Mutating a minibinder against a Caldicellulosiruptor MBL fold metallo-hydrolase

The starting design was a helical minibinder of 76 residues, modelled with its second and third helices against an MBL fold metallo-hydrolase from Caldicellulosiruptor. All structures and effects on binding described here came from computation, not from experiment.

Target sequence: MFFKCIEVGDILTNCYIFGEKEVVIIDPGDDATKIESVIVENKLVPCAILLTHGHFDHILGCHYLKQRFKLPIYAHENEKEILLNPAYNLSYIVGCEVTINCDGYFKEGDVLEFGDLSFKVIHTPGHTPGSSCFLYGSNILFSGDTLFKDSYGRCDLPLGDERQIFESIKNKLLTLPKSTKVYPGHGIPTTIGDELKNF

Starting design: DQAAYDEFVRTVDENMPEAERNERVADALIQLAYRMYRYLKETGSGTSRENNRMRLGTVDAVYDLALAKRRARARQ

In silico complex, binder last:
């Protein structure tokens, strides 16, 4: 099992490289050549880019890595408007307009398979309309910007929804086993059990 | 952190237009938060929980700046 978190960009987005020899890249937010070096130096076979959501700090490495390794990019079908609009993904405002045209879109309950890797998609709208978490069957959750250690995603950015994020967390994440390890888009990991007390 | 405070003071220019000054003050506050986070991480000062809170706060500050710039753009 290969599992690495790379803190990328100015606001230290957690980019995850996860798998065995065949790996997925989750939220390659920046520093694409640093991500590339980890893949090449460890002789990994990248299979896909998975996006938890489409804000600028999670997507800036996508074009480079897609071209370098010929990777498909996947995101939730409801994230399309964010990904295609620099004003909504906020890339325009930080001086680098970016749009992402995904190679495929997933939805709630889909199972994404890459070699021996299998992820369950949990659609957790609120931070963005297409915000999603990826559950790897041994209680590993990539939560993006929905759930953090001692916090949760803000809902006041374009297309955010406070009612939705609480419903997503309470009904879809806090119902997972308490031992489920949570790997967020920013900050340190946590568990579902540790976060229960905050809701 | 005295060095971070001194840098903040140096980045504010009383002669610039108010709108530009507010934006530069916001940018300087973001850089101050990053420097404080790095200081706590590098020196082992504060708890892991405190350092994590500061890091998440820095992310929020960048998004606050992005919102402020979006609102200014919409008025044009």
């Amino acid at each position: 099992m290969f599992f690495k978190c790379i803190e990328v960009g100015d606001i230290l987005t957690n980019c995850y490289i996860f798998g065995e020899k065949e790996v997925v890249i989750i939220d390659p937010g920046d520093d694409a050549t640093k991500i590339e070096s980890v893949i090449v130096e460890n002789k990994l076979v990248p299979c896909a880019i998975l996006l938890t959501h489409g804000h600028f700090d999670h997507i800036l490495g996508c074009h480079y890595l897609k071209q370098r390794f010929k990777l498909p990019i996947y995101a939730h079908e409801n994230e399309k408007e964010i990904l295609l609009n620099p004003a909504y993904n906020l890339s325009y405002i930080v001086g680098c307009e970016v749009t992402i045209n995904c190679d495929g879109y997933f939805k709630e309950g889909d199972v994404l398979e890459f070699g021996d890797l299998s992820f369950k998609v949990i659609h957790t709208p609120g931070h963005t309309p297409g915000s999603s978490c990826f559950l790897y069957g041994s209680n590993i959750l990539f939560s993006g910007d929905t759930l953090f250690k001692d916090s949760y995603g803000r809902c006041d950015l374009p297309l955010g929804d406070e009612r939705q994020i609480f419903e997503s967390i309470k009904n879809k994440l806090l119902t997972l086993p308490k031992s489920t390890k949570v790997y967020p888009g920013h900050g340190i990991p946590t568990t579902i059990g540790d976060e229960l007390k905050n809701f | 952190d005295q060095a971070a405070y001194d840098e903040f003071v140096r980045t504010v220019d009383e002669n610039m237009p108010e709108a530009e000054r507010n934006e530069r003050v916001a940018d300087a506050l973001i850089q101050l938060a990053y420097r404080m986070y790095r200081y706590l991480k590098e020196t082992g000062s504060g708890t892991s929980r405190e350092n994590n809170r500061m890091r998440l706060g820095t992310v929020d500050a960048v998004y606050d700046l992005a919102l402020a710039k979006r609102r200014a753009r919409a008025r044009q």

Helix 3 made most of the interface, largely with target loops. Near its start, binder Arg49 and Arg55 formed salt bridges with target Asp150 and Glu7, respectively, while binder Asn52 hydrogen bonded to the backbone of target Ile188. Binder Leu56, Val59 and Val62 together covered target Phe148, His186 and Ile11. Farther along, binder Asp60, Tyr63 and Asp64 gathered around target Arg154. From helix 2, Tyr34, Tyr37 and Lys41 met the target stretch between Glu7 and Leu12. Each candidate was made from, and compared with, the best design so far, called the parent.

D60L gave a large predicted loss. In the parent, binder Asp60 held target Arg154 through a salt bridge and a backbone hydrogen bond. Leucine is similar in size but has no charge to offer an arginine. The candidate could not be placed reliably on the target, so the missing charge was only an inferred cause.

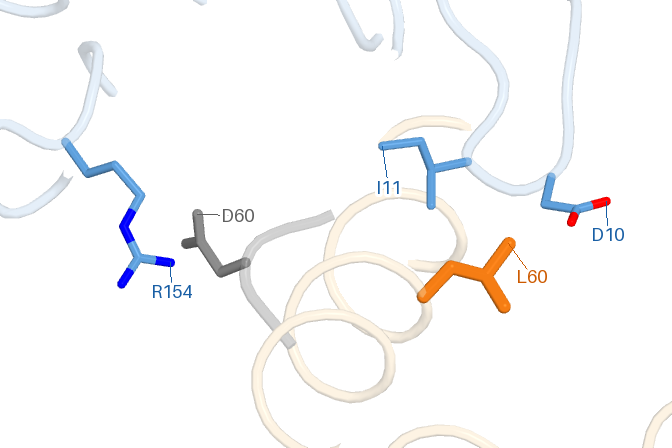
D60L laid onto the parent's pose, with the old side chain in gray, the new one in orange and target Asp10, Ile11 and Arg154 in blue. In every panel, a dashed line is a polar contact in that particular model; the text follows the consensus of the predictions, so the two can differ.

With D60Y, the candidate was expected to be a much weaker binder, and no dependable binding mode emerged. Tyrosine can hydrogen bond through its hydroxyl, but a bulky neutral ring was probably a poor substitute for the compact carboxylate beside target Arg154.

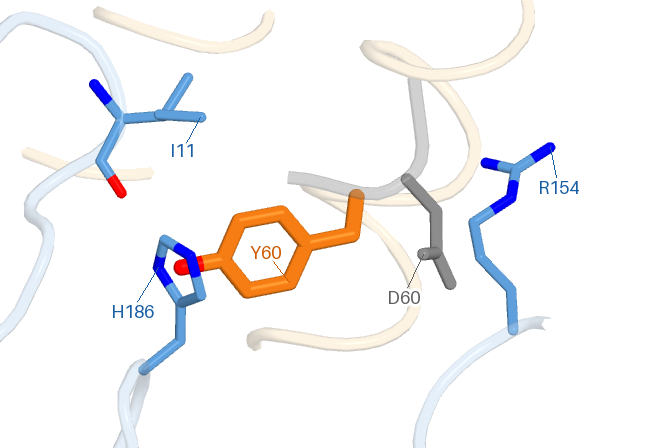
D60Y laid onto the parent's pose, near target Ile11, Arg154 and His186.

D64P led to a predicted loss. Binder Asp64 had formed another salt bridge with target Arg154, though it also lay near the like charge of target Asp156. Proline kept no lasting target contact, and the binder sat differently. Both the lost charge pair and proline's tendency to distort a helix could have contributed.

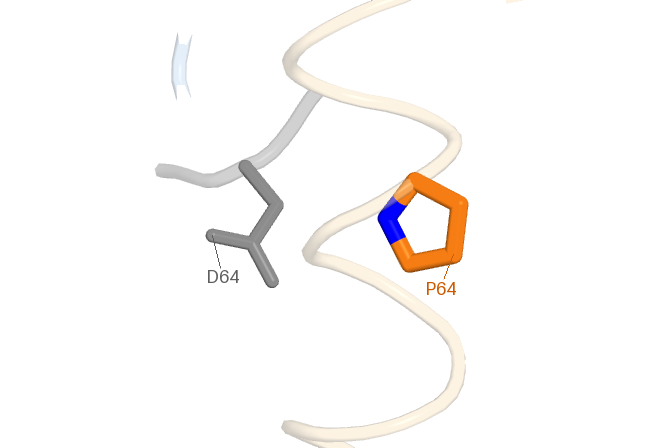
D64P with the parent laid onto the new pose and no target residue close enough to draw.

A large predicted loss followed N52D+L56Y. Binder Asn52 had rested against target Ile188 and bonded to its backbone, while binder Leu56 lay on target Phe148 and His186. Aspartate lacks the amide's hydrogen bond donor, and tyrosine needs more room than leucine. The candidate's placement was uncertain, and either mutation could have been responsible.

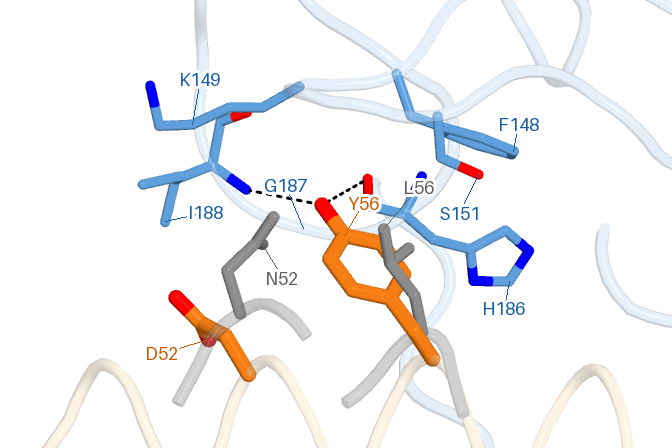
N52D+L56Y among target Phe148, Lys149, Ser151, His186, Gly187 and Ile188.

N52W+R70W was expected to make a weaker binder. Binder Trp52 touched target Lys149, Gly187 and Ile188 but lacked asparagine's backbone hydrogen bond. Position 70 traded contact with target Pro158 for Ala87 and Ile93. Elsewhere, binder Lys69 gained a hydrogen bond to the Ile93 backbone, while binder Arg55 lost its packing on target Glu7 and its hydrogen bonds to Leu12 and Asn14. The added aromatic surface apparently did not repay the lost interactions.

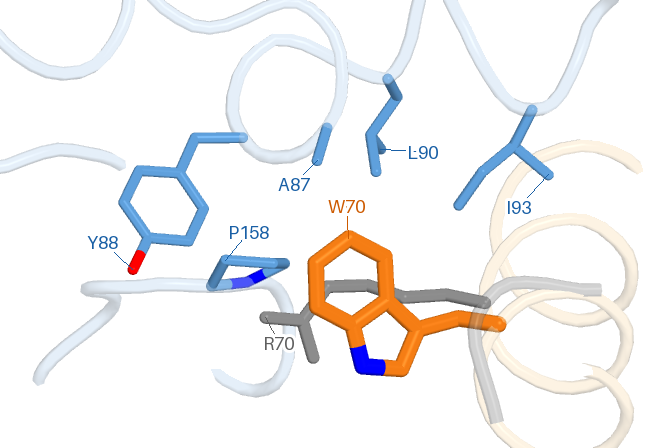
R70W with target Ala87, Tyr88, Leu90, Ile93 and Pro158.

For N52L+A66L, the predicted loss was large. Leucine at binder position 52 could not supply a side-chain hydrogen bond to target Ile188. At position 66, it may have crowded the spot where a small alanine had fitted against target Leu90 and Ile93. There was no trustworthy model of the complex to check either idea against.

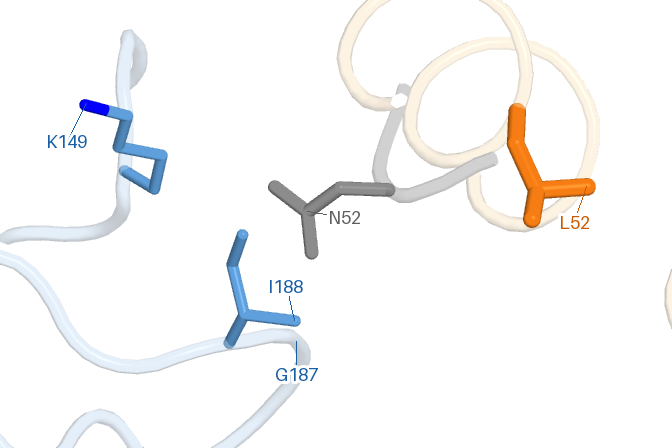
N52L laid onto the parent's pose, beside target Lys149, Gly187 and Ile188.

R49K+K69V came out as a predicted loss. Binder Lys49 kept the salt bridge to target Asp150 and no longer sat near the positive charge of target Lys197. Binder Val69 packed against target Ile93, which lysine had only grazed, and binder Lys41 gained contact with target Leu12. Against this, binder Arg55 again lost its packing and hydrogen bonds. These mixed changes did not clearly explain the result.

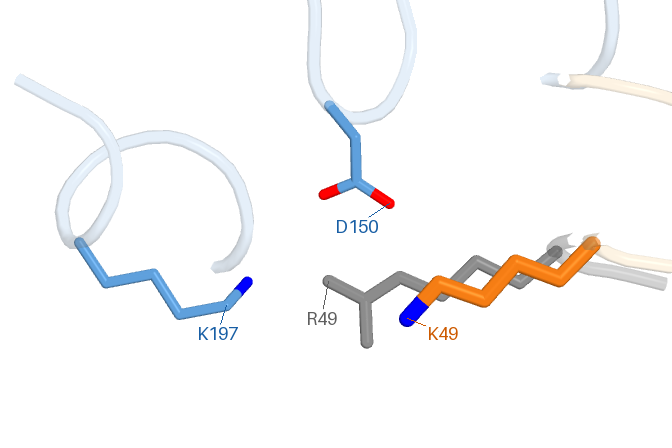
R49K with target Asp150 and Lys197.

The Y37R+K69F candidate was expected to be a weaker binder. Binder Tyr37 had leaned on target Leu12, whereas arginine formed a salt bridge with target Asp10 and a hydrogen bond to the Gly9 backbone. Binder Phe69 lay against target Tyr92 and Ile93, and binder Ala33 reached Asp10. However, binder Tyr34 stopped packing on Asp10 and Ile11, and binder Lys41 lost its salt bridge to target Glu7. Disturbing the seat of helix 2 may have cost more than the new contacts supplied.

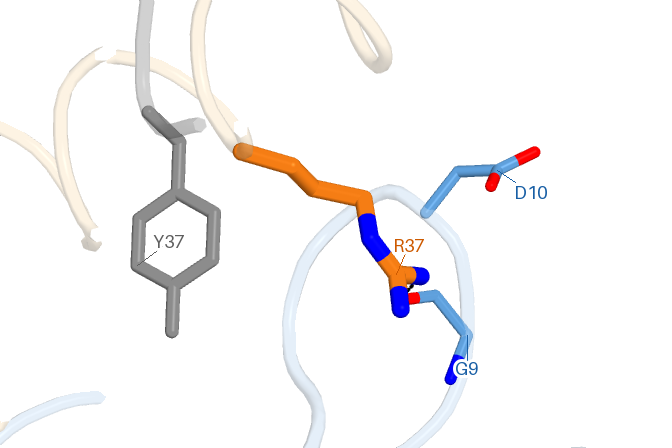
Y37R near target Gly9 and Asp10, with the parent laid onto the new pose.

D60F produced a large predicted loss and left the binder without a credible position. Phenylalanine, like leucine and tyrosine before it, removed the negative charge facing target Arg154. Together, these results suggested that hydrophobic surface could not replace that salt bridge.

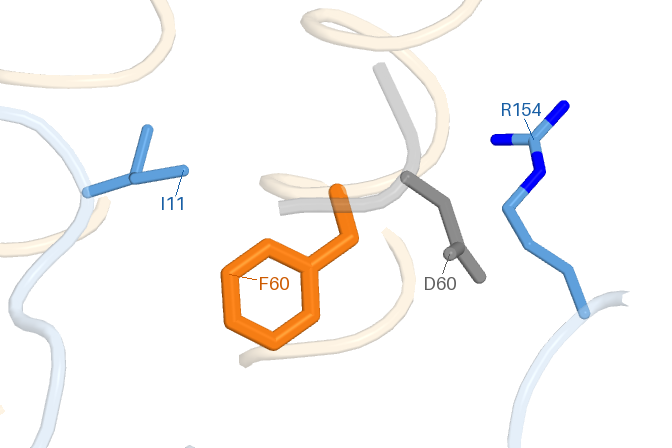
D60F laid onto the parent's pose, near target Ile11 and Arg154.

A4L left predicted binding essentially unchanged. Binder position 4 lay in helix 1, where neither alanine nor the larger leucine made a persistent contact with the target. The starting design remained the parent.

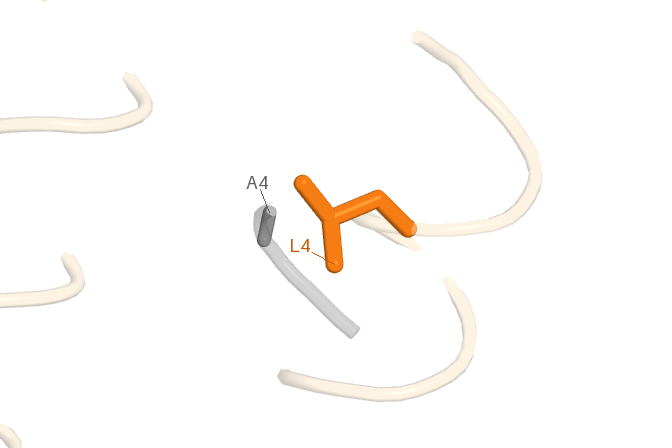
A4L with the parent laid onto the new pose and no target residue within drawing range.

On its own, N52L caused a large predicted loss, with no reliable placement of the binder. This mutation was therefore damaging even without A66L. Since leucine is roughly the shape of asparagine but nonpolar, the amide's hydrogen bond to the backbone of target Ile188 seemed the likely missing piece.

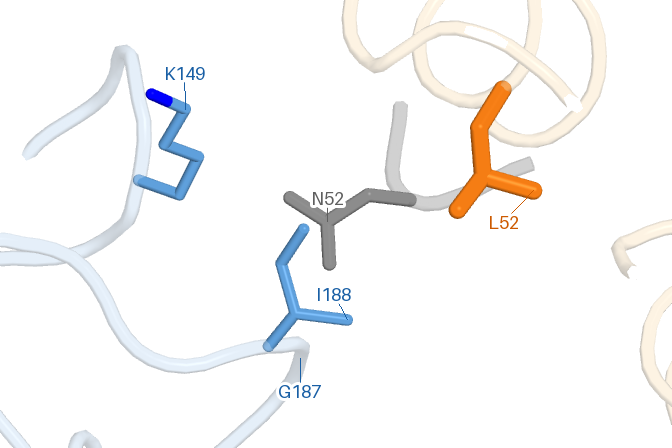
The single mutation N52L laid onto the parent's pose, with target Lys149, Gly187 and Ile188.

N52H+L56D was expected to yield a far weaker binder, and its docking was unresolved. Histidine can donate a hydrogen bond, but perhaps not with the geometry that let binder Asn52 reach target Ile188. Aspartate introduced a charge where binder Leu56 had covered the rings of target Phe148 and His186, a site where shedding water would probably be costly. The two effects could not be separated.

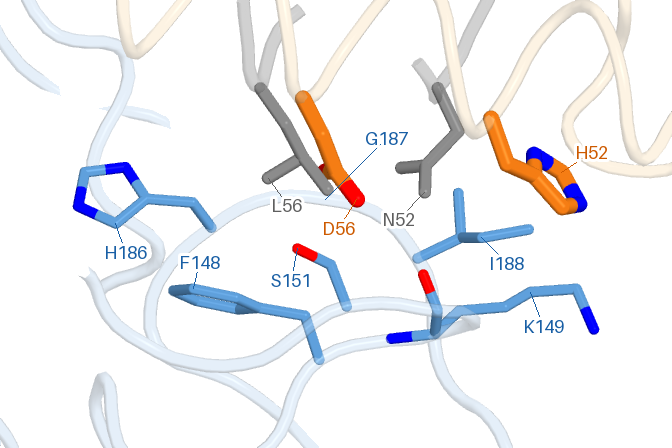
N52H+L56D among target Phe148, Lys149, Ser151, His186, Gly187 and Ile188.

A3E gave a large predicted gain and became the parent. Neither alanine nor glutamate at this helix 1 position held a target contact, so no direct interaction explained it. Glutamate near a helix's amino terminus can stabilize the helix, which was one possible reason. Elsewhere, helix 2 packed more extensively, with binder Ile30, Tyr37 and Lys41 newly meeting target Ile93, Ile11 and Leu12, respectively. Binder Arg55 gave up the same packing and hydrogen bonds as in two earlier candidates, suggesting that those contacts were dispensable.

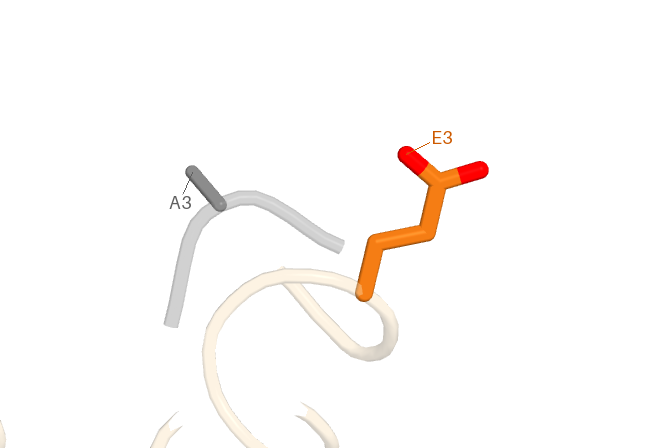
A3E with the previous parent laid onto the new pose and no target residue near enough to show.

Against the new parent, R49E+D60E brought a large predicted loss and no convincing complex. Binder Arg49 had paired with target Asp150 and packed on Lys149, despite the positive charges of that lysine and target Lys197. Glutamate might suit the lysines but would repel Asp150. At binder position 60, glutamate kept the charge for target Arg154 but lengthened the side chain. Charge reversal, altered reach or both could have been the cause.

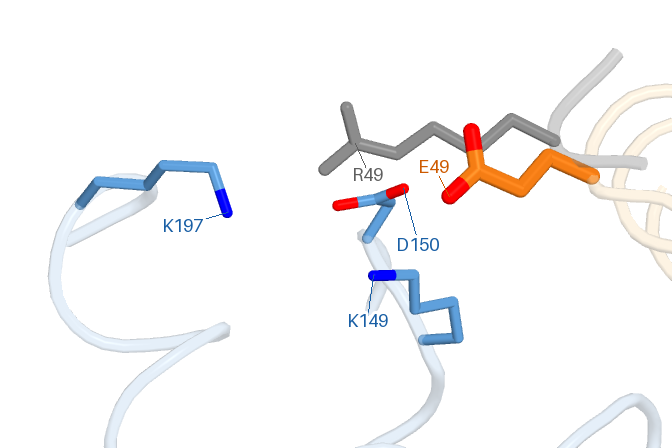
R49E with target Lys149, Asp150 and Lys197.

With M16L+Y34F, the candidate was expected to be a stronger binder, and both mutations were carried forward alongside A3E. Binder position 16, in helix 1, had no stable target contact before or after. Binder Phe34 lay against target Asp10 and Ile11 just as tyrosine had in the parent, so the hydroxyl appeared unnecessary. The contacts did not reveal why the pair helped or which mutation mattered.

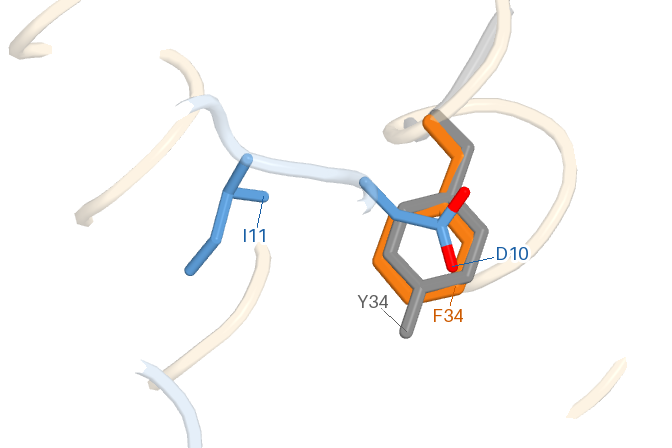
Y34F beside target Asp10 and Ile11.

R49Q+L56N resulted in a large predicted loss. Binder Gln49 still hydrogen bonded to target Asp150, but the salt bridge was gone. Binder Asn56 merely brushed target Lys149, giving up leucine's packing on Phe148 and His186. Losing a charge pair and a hydrophobic contact together plausibly loosened this end of helix 3, though the share of each was unknown.

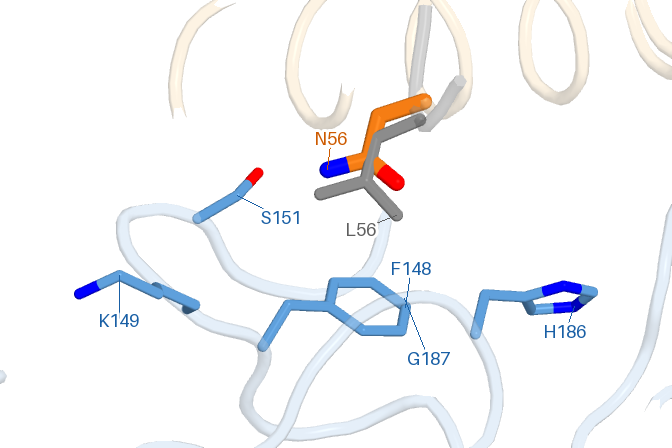
L56N with target Phe148, Lys149, Ser151, His186 and Gly187.

The N52F candidate was expected to be a much weaker binder and could not be positioned with any certainty. A phenyl ring cannot reproduce the hydrogen bond from binder Asn52 to the backbone of target Ile188. As with leucine, nonpolar bulk seemed a poor exchange for the small amide.

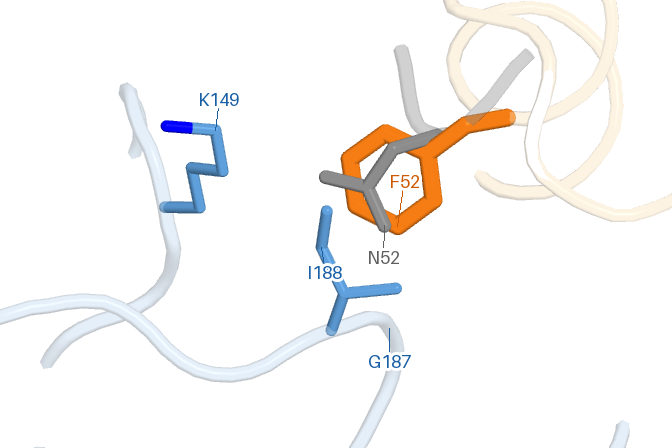
N52F beside target Lys149, Gly187 and Ile188.

Y37L produced a predicted gain and was kept. Binder Leu37 contacted target Ile11 and Leu12, as tyrosine had, so the partners alone did not explain the difference. A smaller aliphatic side chain may have fitted these two aliphatic residues more comfortably. That reading also agreed with the earlier predicted loss when this position held arginine, although that candidate carried another mutation.

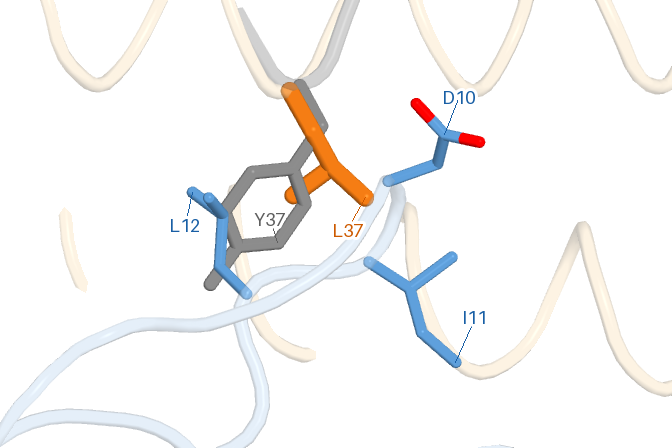
Y37L with target Asp10, Ile11 and Leu12.

The best design overall was A3E+M16L+Y34F+Y37L. Its interface was modelled with confidence, and it was expected to be a much stronger binder than the starting design.

Final design: DQEAYDEFVRTVDENLPEAERNERVADALIQLAFRMLRYLKETGSGTSRENNRMRLGTVDAVYDLALAKRRARARQ

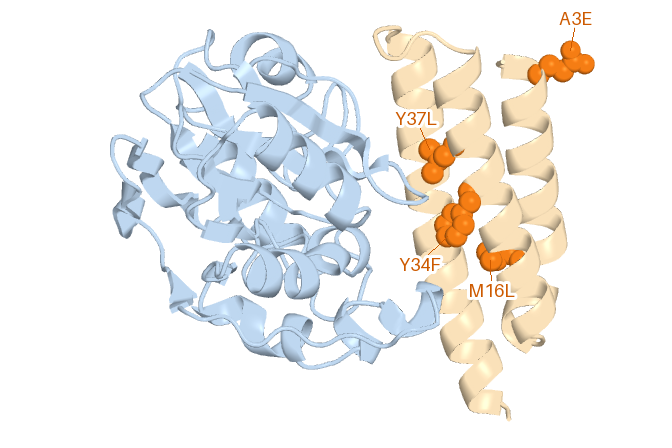
The whole final complex, with the target in pale blue, the binder in pale orange and the side chains that differ from the start as orange spheres.

Against this target, the predictions favored keeping the polar anchors of helix 3. The clearest were binder Asn52, a small amide bonded to the backbone of target Ile188, and binder Asp60, a short acid paired with target Arg154. They also favored retaining binder Arg49 opposite target Asp150, Leu56 on target Phe148 and His186, and Asp64 beside Arg154, although that evidence came only from paired mutations or a proline. Binder Val59 and Val62 covered target Ile11, and binder Tyr63 hydrogen bonded to target Asp57 amid Phe56, Leu90, Arg154 and Leu157, but none of these three was varied.

On helix 2, the predictions favored nonpolar side chains against the target stretch from Asp10 to Leu12, namely leucine at binder position 37 and phenylalanine at 34, the latter introduced only together with Leu16. Away from the interface, they favored glutamate at position 3 for reasons that stayed unclear. They argued against hydrophobic replacements at binder positions 52 and 60, proline at 64 and, less certainly, polar or bulky residues at 56. New contacts were generally not favored when they came at the expense of the anchors or the packing of helix 2.